# Design review: a nanobody against a copper-binding protein

The target is a copper-binding protein from Pseudomonadota, and the sequence used may represent a single domain of it.

Target sequence: MTIRNNIILAGLAATCIYFSAATAHHSHGNYEMTEYTHLEGTVMELHWMNPHTWIYLEVQDGNEEAMVWALEGGSPGALLRGGWEPDTIEAGDEITVRCHRLKDDSNGCLLGFIALPGGEEKEFD

The site combines β-strands with neighbouring loops, and the binder is a nanobody (VHH) of 115 residues.

Starting design: QLQLVESGGGLVQAGGSMRLSCAASRNVIIIYAGWHRQAPGKQRELVAKIYNGSTNYADSVKGRFTISRDNTKNTVYLQMNSLKVEDTAVYYCAAVTLGEPGDYWGQGTQVTVSS

Predicted starting complex, target first:
């Protein structure tokens, strides 16, 4: 997990000014699409909603306090066609993901793939 | 754009009480909220967090601090009782809200506890 608190708070004041100008065009442009970030954690909530499914994942990074990440996934229709159902992932499940982290280092990620324990990665986009 | 604004900080004598508030700038559903603090020369630490009614506290504040959330007011609170000089810090709120791409942080509010 990225330690962003001090840098992000100072950068958040300046970034809020910059981010306000940028948020009007924000759907996927704020994610770092050239690489994957890998996260492992416990599902806190899954929201099966349009236009995007959201997973809130509690991530423990070594000895640091666990932080909650907002993970943006595909639409319900796309996920159903890919073999996901609303109850395939539930609160309390431990999962690993490959995702595209927000460029500003806040705890947000655009989901690419999810793996349940002992299972193979499956696209959640 | 969503903003979080802390209020309620200031100067208080040891043994006193203070309540911090963290208000979102628009109607949101808060999934997760936490209060963090940073004392001079120290790393920022999580003080209290709340998720779905469950709360968790740093050992140094258990029994003295209470986090709560009022989604009808888009506000998170930190009630601080039996304050100690060691509680002196800038306090920051953080929240994860439904349908937003990341977490959000306030600018911080100074709490100074004098002996």
């Amino acid at each position: 997990m990225t330690i962003r608190n001090n840098i992000i708070l100072a950068g958040l004041a300046a970034t809020c000014i910059y981010f306000s100008a940028a948020t009007a065009h924000h759907s996927h442009g704020n994610y770092e699409m050239t690489e994957y970030t890998h996260l492992e954690g416990t599902v806190m909530e899954l929201h099966w909603m349009n236009p995007h499914t959201w997973i809130y994942l509690e991530v423990q990074d070594g000895n640091e306090e666990a932080m909650v990440w907002a993970l943006e996934g595909g639409s319900p229709g796309a996920l159903l066609r890919g073999g996901w159902e609303p109850d395939t992932i539930e609160a309390g499940d431990e999962i690993t993901v490959r995702c595209h982290r927000l460029k500003d280092d806040s705890n947000g990620c655009l989901l690419g793939f999810i793996a349940l324990p002992g299972g193979e990665e499956k696209e959640f986009d | 754009q969503l903003q979080l604004v802390e209020s309620g900080g200031g100067l208080v004598q040891a043994g006193g009480s203070m309540r911090l508030s963290c208000a979102a700038s628009r109607n949101v559903i808060i999934i997760y909220a936490g209060w963090h603090r940073q004392a001079p020369g120290k790393q920022r630490e999580l003080v209290a967090k709340i998720y779905n009614g469950s709360t968790n506290y740093a050992d140094s504040v258990k029994g003295r601090f209470t986090i709560s959330r009022d989604n009808t007011k888009n506000t998170v609170y930190l009630q601080m009782n039996s304050l100690k000089v060691e509680d002196t810090a800038v306090y920051y709120c953080a929240a994860v809200t439904l349908g937003e791409p990341g977490d959000y942080w306030g600018q911080g509010t100074q709490v100074t506890v004098s002996s």

Residues are numbered sequentially along each chain, not by an antibody scheme. The target's strands present Met44, Glu45, His47, Trp54, Tyr56, Glu58, Met67, Val68, Ala70 and Gly108, while its loops add Tyr31, Met49, Glu65, Leu102, Ser106 and Asn107. Every structure and every effect on binding described here is computed, not measured.

Each design is made from, and compared with, the best one so far, called the reference. The starting design is the first reference.

## 1. Pro101Ile

With Pro101Ile, in CDR3, predicted binding is greatly weakened relative to the reference. The proline rests against target Leu102, whereas the isoleucine design cannot be placed on the target with confidence. Isoleucine is hydrophobic too, but it is bulkier and lacks the ring that restrains the backbone, so either fit or loop shape may suffer. Proline stays.

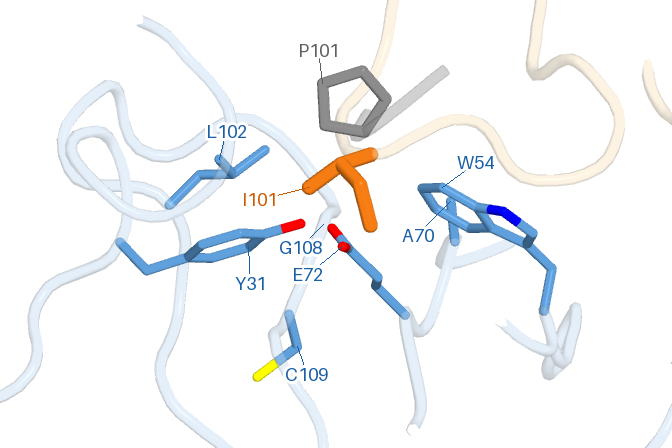
Pro101Ile laid onto the reference pose, with the old side chain in gray, the new one in orange and target residues, including Trp54, Ala70 and Leu102, in blue. Dashes in these pictures mark polar contacts in a single prediction; the text counts only contacts that most of the models share.

## 2. Tyr51His

In the model, binding moves downward after the CDR2 change Tyr51His. The tyrosine lies against target Met44 and Glu45, hydrogen bonding to Glu45 and to the backbone of Met44. The histidine design has no reliable pose, so contacts cannot explain why the smaller ring does less well in this sequence. The reference keeps its tyrosine.

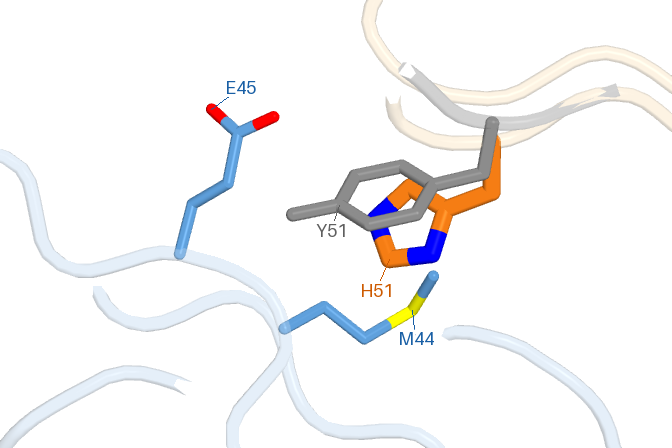
Tyr51His laid onto the reference pose beside target Met44 and Glu45.

## 3. Pro101Asp

The binder is changed by Pro101Asp, and a large predicted impairment follows. Proline's contact with target Leu102 gives way to an uncertain pose. Aspartate would bring a charge to a largely nonpolar patch, but since isoleucine also fares badly, loss of proline's shape is the likelier common cause. The change is dropped.

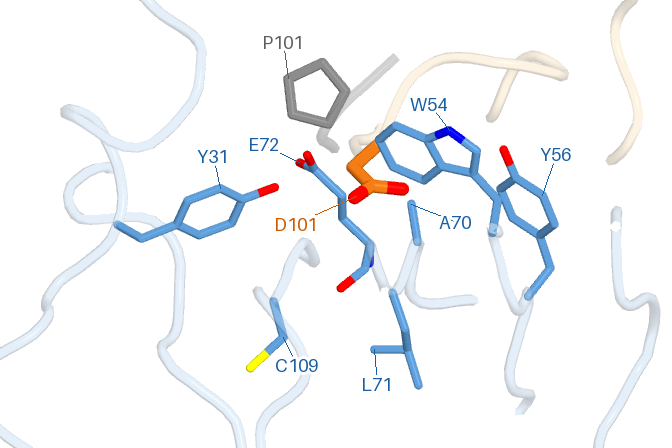
Pro101Asp laid onto the reference pose near target Tyr31, Trp54, Tyr56 and Ala70.

## 4. Gly102Met

Gly102Met, in CDR3, weakens predicted binding relative to the reference. The glycine only grazes target Ala70, Leu102, Ser106, Asn107 and Gly108, and the methionine design finds no dependable placement. A glycine with so many near neighbours may have little room for a side chain, or may allow a backbone turn that other residues resist. Glycine is retained.

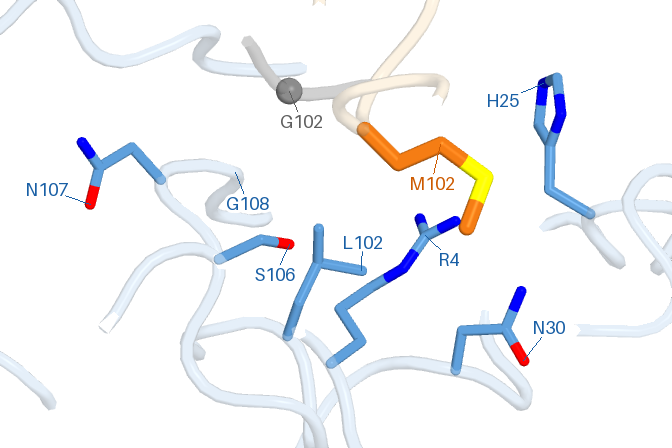
Gly102Met with target Leu102, Ser106, Asn107 and Gly108.

## 5. Asn52Lys

Modelled binding moves upward after Asn52Lys, in CDR2. The asparagine has no persistent contact with the target, while the lysine forms a salt bridge with target Glu45, and the pose shifts. A long, positively charged side chain plausibly reaches an acidic group that the short amide cannot. This design becomes the reference.

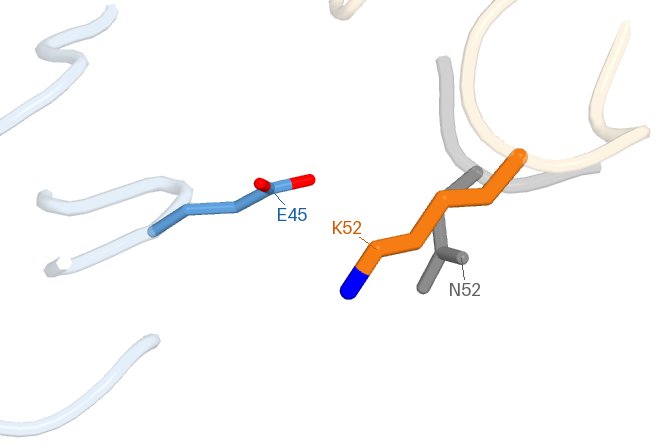
Asn52Lys beside target Glu45.

## 6. Tyr51His

The binder, now carrying Lys52, is changed by Tyr51His, and what follows is a predicted enhancement. Histidine gives up tyrosine's hydrogen bond to the target Met44 backbone, but still sits against Met44 and Glu45 and hydrogen bonds to Glu45. As the pose shifts, binder Ile31 gains contact with target His47, and binder Lys52 loses its salt bridge.

The same change is unfavorable in design 2, where the only difference is the residue at position 52. The two neighbours therefore appear coupled, perhaps because lysine supports a placement that suits the smaller ring. His51 joins Lys52 in the new reference.

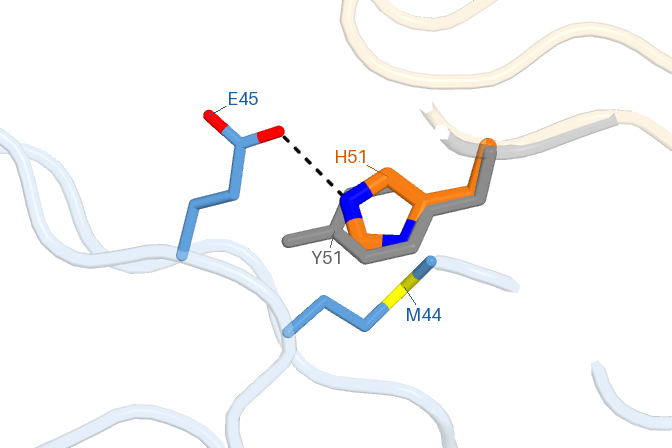
Tyr51His with target Met44 and Glu45, the previous binder laid onto the new pose.

## 7. His51Phe and Leu98Lys

With His51Phe in CDR2 and Leu98Lys in CDR3, predicted binding is much weaker than in the reference. Phenylalanine still touches target Met44 and Glu45 but cannot supply histidine's hydrogen bond. Lysine keeps leucine's contacts with target His47 and Met49 but loses Tyr56. The pose moves, and binder Ile31 parts from target Glu45. Either the missing hydrogen bond or the poorer hydrophobic cover could be responsible, and neither change is kept.

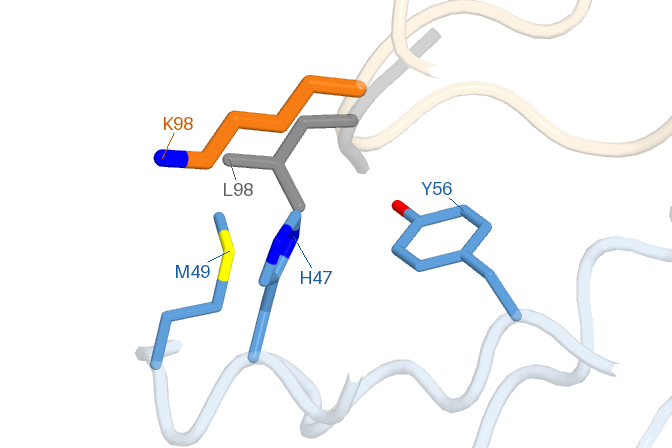
Leu98Lys with target His47, Met49 and Tyr56.

## 8. Pro101Trp

Per the model, binding falls sharply after Pro101Trp. In this reference the proline nestles against both Trp54 and Leu102 of the target, while the tryptophan design yields no trustworthy pose. Branched, acidic and aromatic replacements all do badly, which suggests a need for proline's compact ring and restrained backbone. The reference stands.

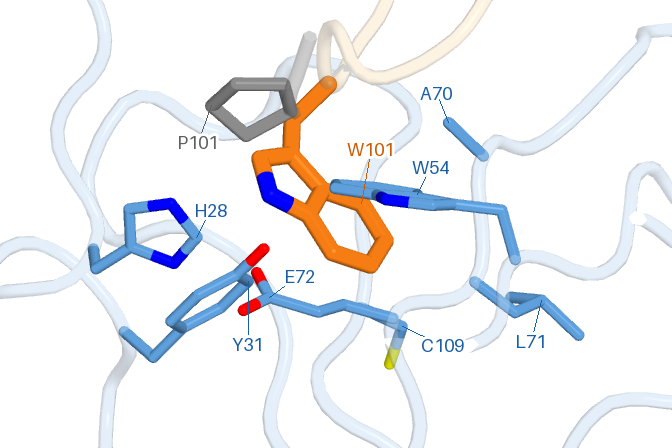
Pro101Trp laid onto the reference pose near target Tyr31, Trp54, Ala70 and Glu72.

## 9. Gly53Glu

Changing CDR2 by Gly53Glu has essentially no net effect on predicted binding. The pose shifts, but neither glycine nor glutamate makes lasting contact with the target. The position probably lies clear of the interface, where an added charge has no partner to attract or repel. The change is not carried forward.

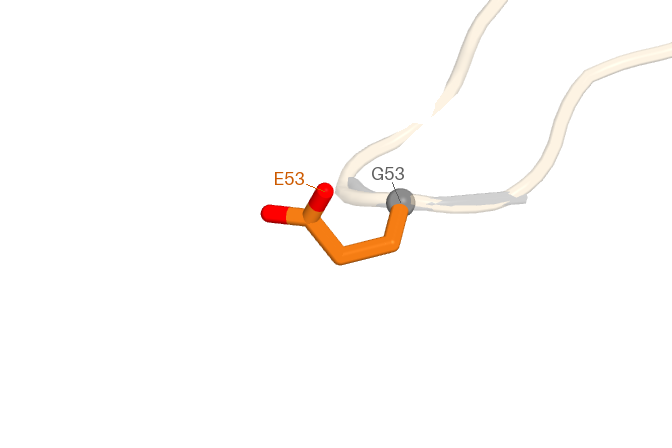
Gly53Glu, with no target residue near enough to be drawn.

## 10. Lys52Ile

Lys52Ile leaves predicted binding greatly weakened relative to the reference. The lysine no longer forms its salt bridge here, yet it still lies against target Glu45. With isoleucine, the model cannot settle on a pose. A flexible, positively charged side chain presumably suits this acidic neighbour better than a branched hydrocarbon does, even without a direct ion pair. Lysine stays.

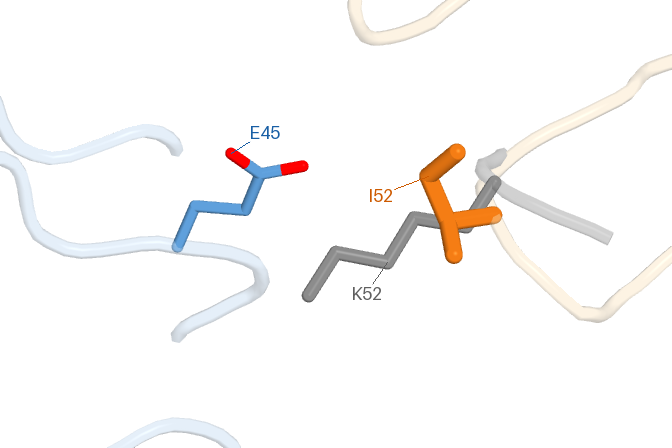
Lys52Ile laid onto the reference pose beside target Glu45.

## 11. Thr97Leu and Glu100Leu

After Thr97Leu and Glu100Leu, both in CDR3, computed binding moves upward. The pose shifts, and where the threonine only brushes target Tyr56, binder Leu97 hydrogen bonds to it through its backbone. Position 100 stays in marginal contact with target Trp54 and Ala70.

Because the new bond comes from the main chain, Leu97 may act by reseating the loop. Removing a charge near nonpolar target residues may also help, but the two contributions cannot be separated. Both changes enter the new reference.

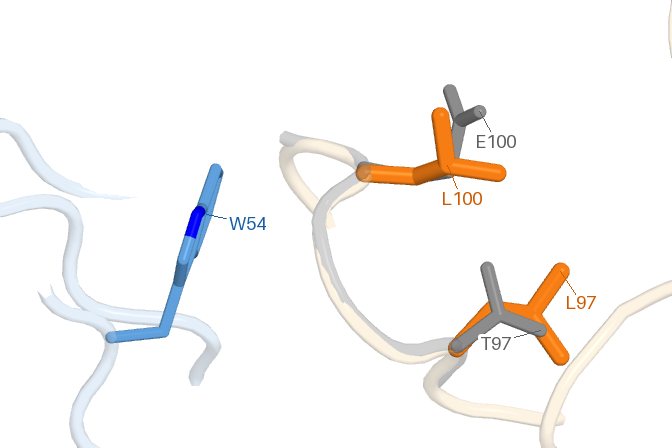
Thr97Leu and Glu100Leu with target Trp54.

## 12. Asp103Leu

The binder is changed by Asp103Leu, in CDR3, and predicted binding is impaired. The aspartate lies against target Asn107 and hydrogen bonds to both its backbone and its side chain. Leucine keeps the packing and gains a main-chain hydrogen bond with target Ser106, but the bonds to Asn107 disappear, as does the bond from binder Leu97 to target Tyr56. This target loop seems to prefer a polar partner, and aspartate is retained.

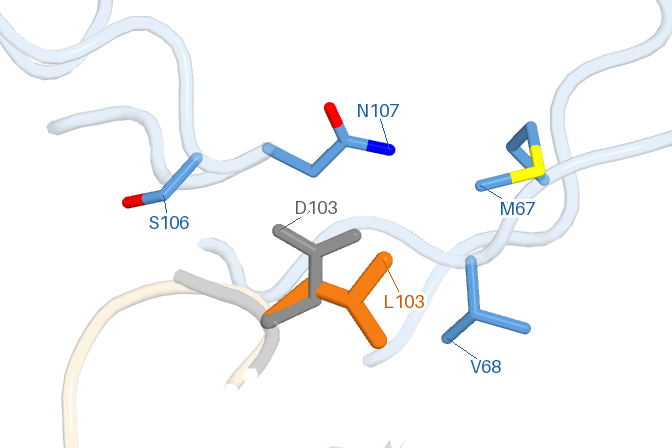
Asp103Leu with target Met67, Val68, Ser106 and Asn107.

## 13. Lys52Arg and Gly102Leu

Together, Lys52Arg and Gly102Leu greatly weaken predicted binding. In the reference, the lysine meets target Glu45 and the glycine skims the surface around target Ser106 and Asn107. The new design's placement is too uncertain to assign contacts. Arginine preserves the charge, and design 4 points to crowding at binder position 102, but arginine is not tested alone and may share the blame. Both changes are dropped.

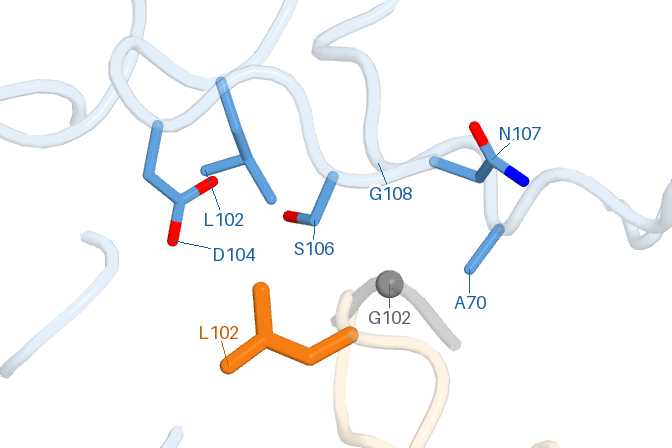
Gly102Leu with target Ala70, Leu102, Ser106 and Asn107.

## 14. Lys49Gly

In the model, binding moves steeply downward after Lys49Gly, in CDR2. The lysine forms a salt bridge with target Glu58. Glycine has no side chain to do so, and no reliable pose emerges. The ion pair may be an important anchor, although glycine could also loosen the binder's own backbone. The reference keeps Lys49.

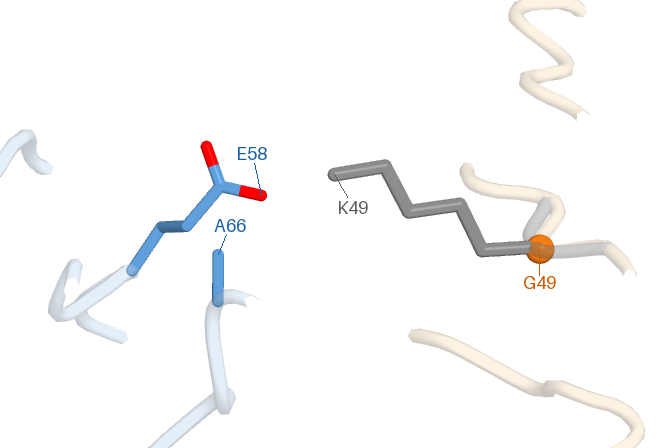
Lys49Gly laid onto the reference pose near target Glu58 and Ala66.

## 15. Gly102His

Changing the binder by Gly102His brings a large predicted impairment. Unlike the glycine, which hardly meets the target, histidine presses on target Leu102 and hydrogen bonds to Asp104 and Ser106. Next door, however, binder Asp103 loses its packing on target Asn107 and its hydrogen bond to that side chain. The new contacts appear to come at the expense of more valuable ones, so glycine stays.

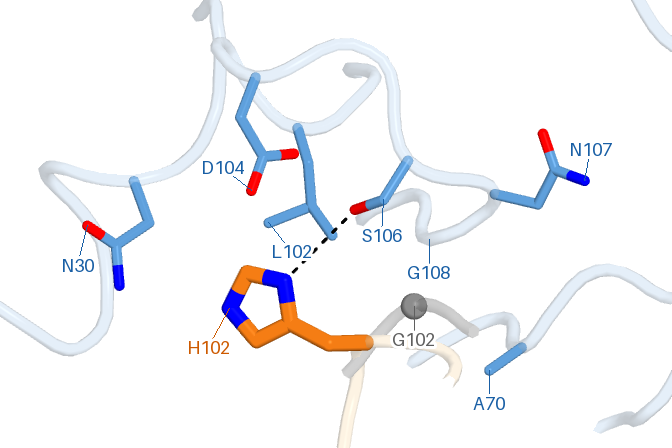
Gly102His with target Leu102, Asp104, Ser106 and Asn107.

## 16. Leu97Ile and Gly99Pro

With Leu97Ile and Gly99Pro in CDR3, predicted binding is far weaker than in the reference. Both original residues hydrogen bond to target Tyr56 through their backbones, and both bonds are lost. Isoleucine scarcely reaches Tyr56, while proline leans on target Met49 and Trp54 instead. Binder Asp103 also loses its bond to the target Asn107 side chain.

Proline lacks a backbone NH, and both new residues restrict the main chain, so either could distort the loop. Neither is kept.

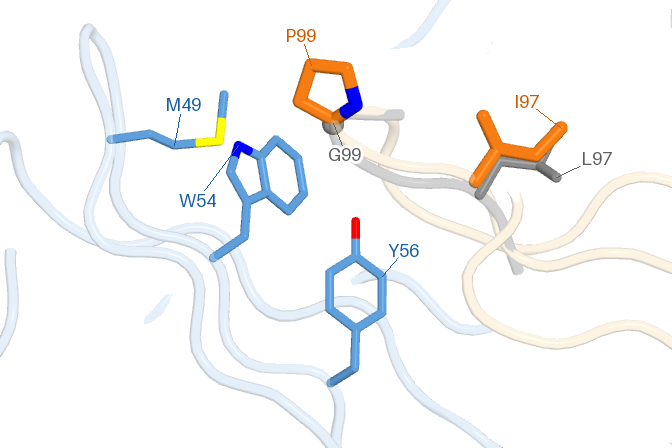
Leu97Ile and Gly99Pro with target Met49, Trp54 and Tyr56.

## 17. Asp103Glu

Modelled binding moves downward after Asp103Glu. Glutamate touches target Ser106 and Asn107 and preserves the hydrogen bond to the Asn107 backbone, but not the one to its side chain. Leucine loses that bond as well, which suggests that charge alone is insufficient and that aspartate's shorter reach places the carboxylate better. The reference is unchanged.

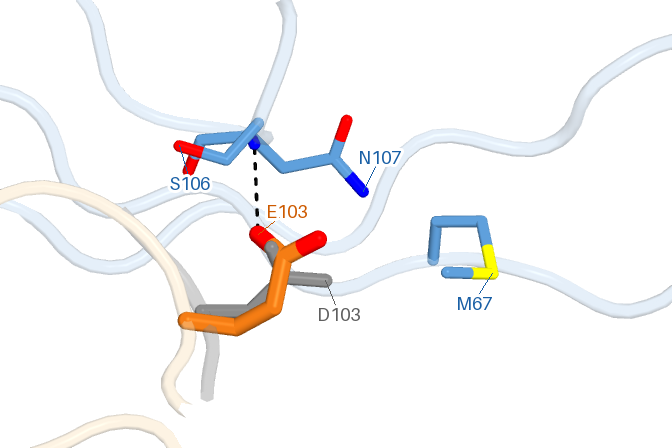
Asp103Glu with target Met67, Ser106 and Asn107.

## 18. Gly99Asn and Asp103Leu

The binder is changed by Gly99Asn and Asp103Leu, and a large predicted loss of binding follows. Asparagine keeps glycine's backbone bond to target Tyr56 and adds packing and a hydrogen bond with Trp54. Leucine again trades the hydrogen bonds to target Asn107 for a main-chain bond with Ser106. Elsewhere, binder Trp105 gains contact with target Met67, but binder Leu97 loses its bond to Tyr56 and binder Leu98 leaves target Met49.

The loss exceeds that of Asp103Leu alone, suggesting that a side chain at position 99 disturbs the loop further, at least in this pairing. Both changes are dropped.

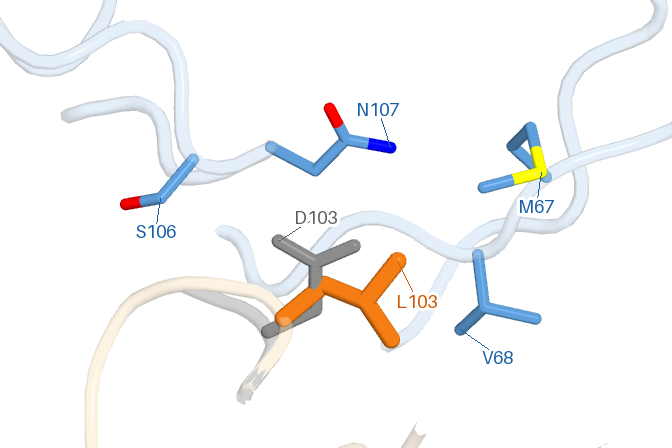
Asp103Leu with target Met67, Val68, Ser106 and Asn107, the previous binder laid onto the new pose.

## The best design and what the target wants

Design 11 ranks highest, carrying Tyr51His, Asn52Lys, Thr97Leu and Glu100Leu. Its predicted binding is far better than that of the starting design, and its interface is modelled with confidence.

Final sequence: QLQLVESGGGLVQAGGSMRLSCAASRNVIIIYAGWHRQAPGKQRELVAKIHKGSTNYADSVKGRFTISRDNTKNTVYLQMNSLKVEDTAVYYCAAVLLGLPGDYWGQGTQVTVSS

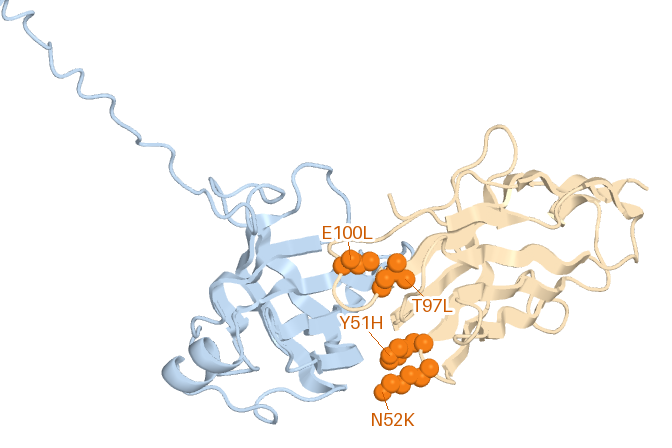
The whole final complex, with the target in pale blue, the binder in pale orange and the side chains that differ from the start as orange spheres.

Opposite the target's acidic strand residues, the predictions favor a basic, hydrogen-bonding CDR2. Binder Lys49 pairs with target Glu58, while binder His51 and Lys52 meet target Glu45. Histidine outperforms tyrosine at position 51 only with that lysine beside it.

Across the strands, they favor hydrophobic cover. Binder Ile31, Val96 and Leu98 surround target Tyr56, and binder Tyr32 and Val96 rest on target Val68, although positions 31, 32 and 96 are not varied here. The preferred CDR3 carries leucines at 97 and 100 and offers the backbones of Leu97 and Gly99 to target Tyr56. It continues with a compact Pro101 against target Trp54 and Leu102, no side chain at binder position 102, and a short Asp103 bonded to target Asn107.

The predictions argue against replacing binder Pro101, adding bulk at Gly102, removing either CDR2 lysine, or making Asp103 longer or nonpolar. Replacing Gly99 or putting a charge at 98 also looks unfavorable, though that evidence comes only from paired changes. They favor preserving CDR3's shape and its hydrogen bonds to target Tyr56 and Asn107 over adding contacts that displace them.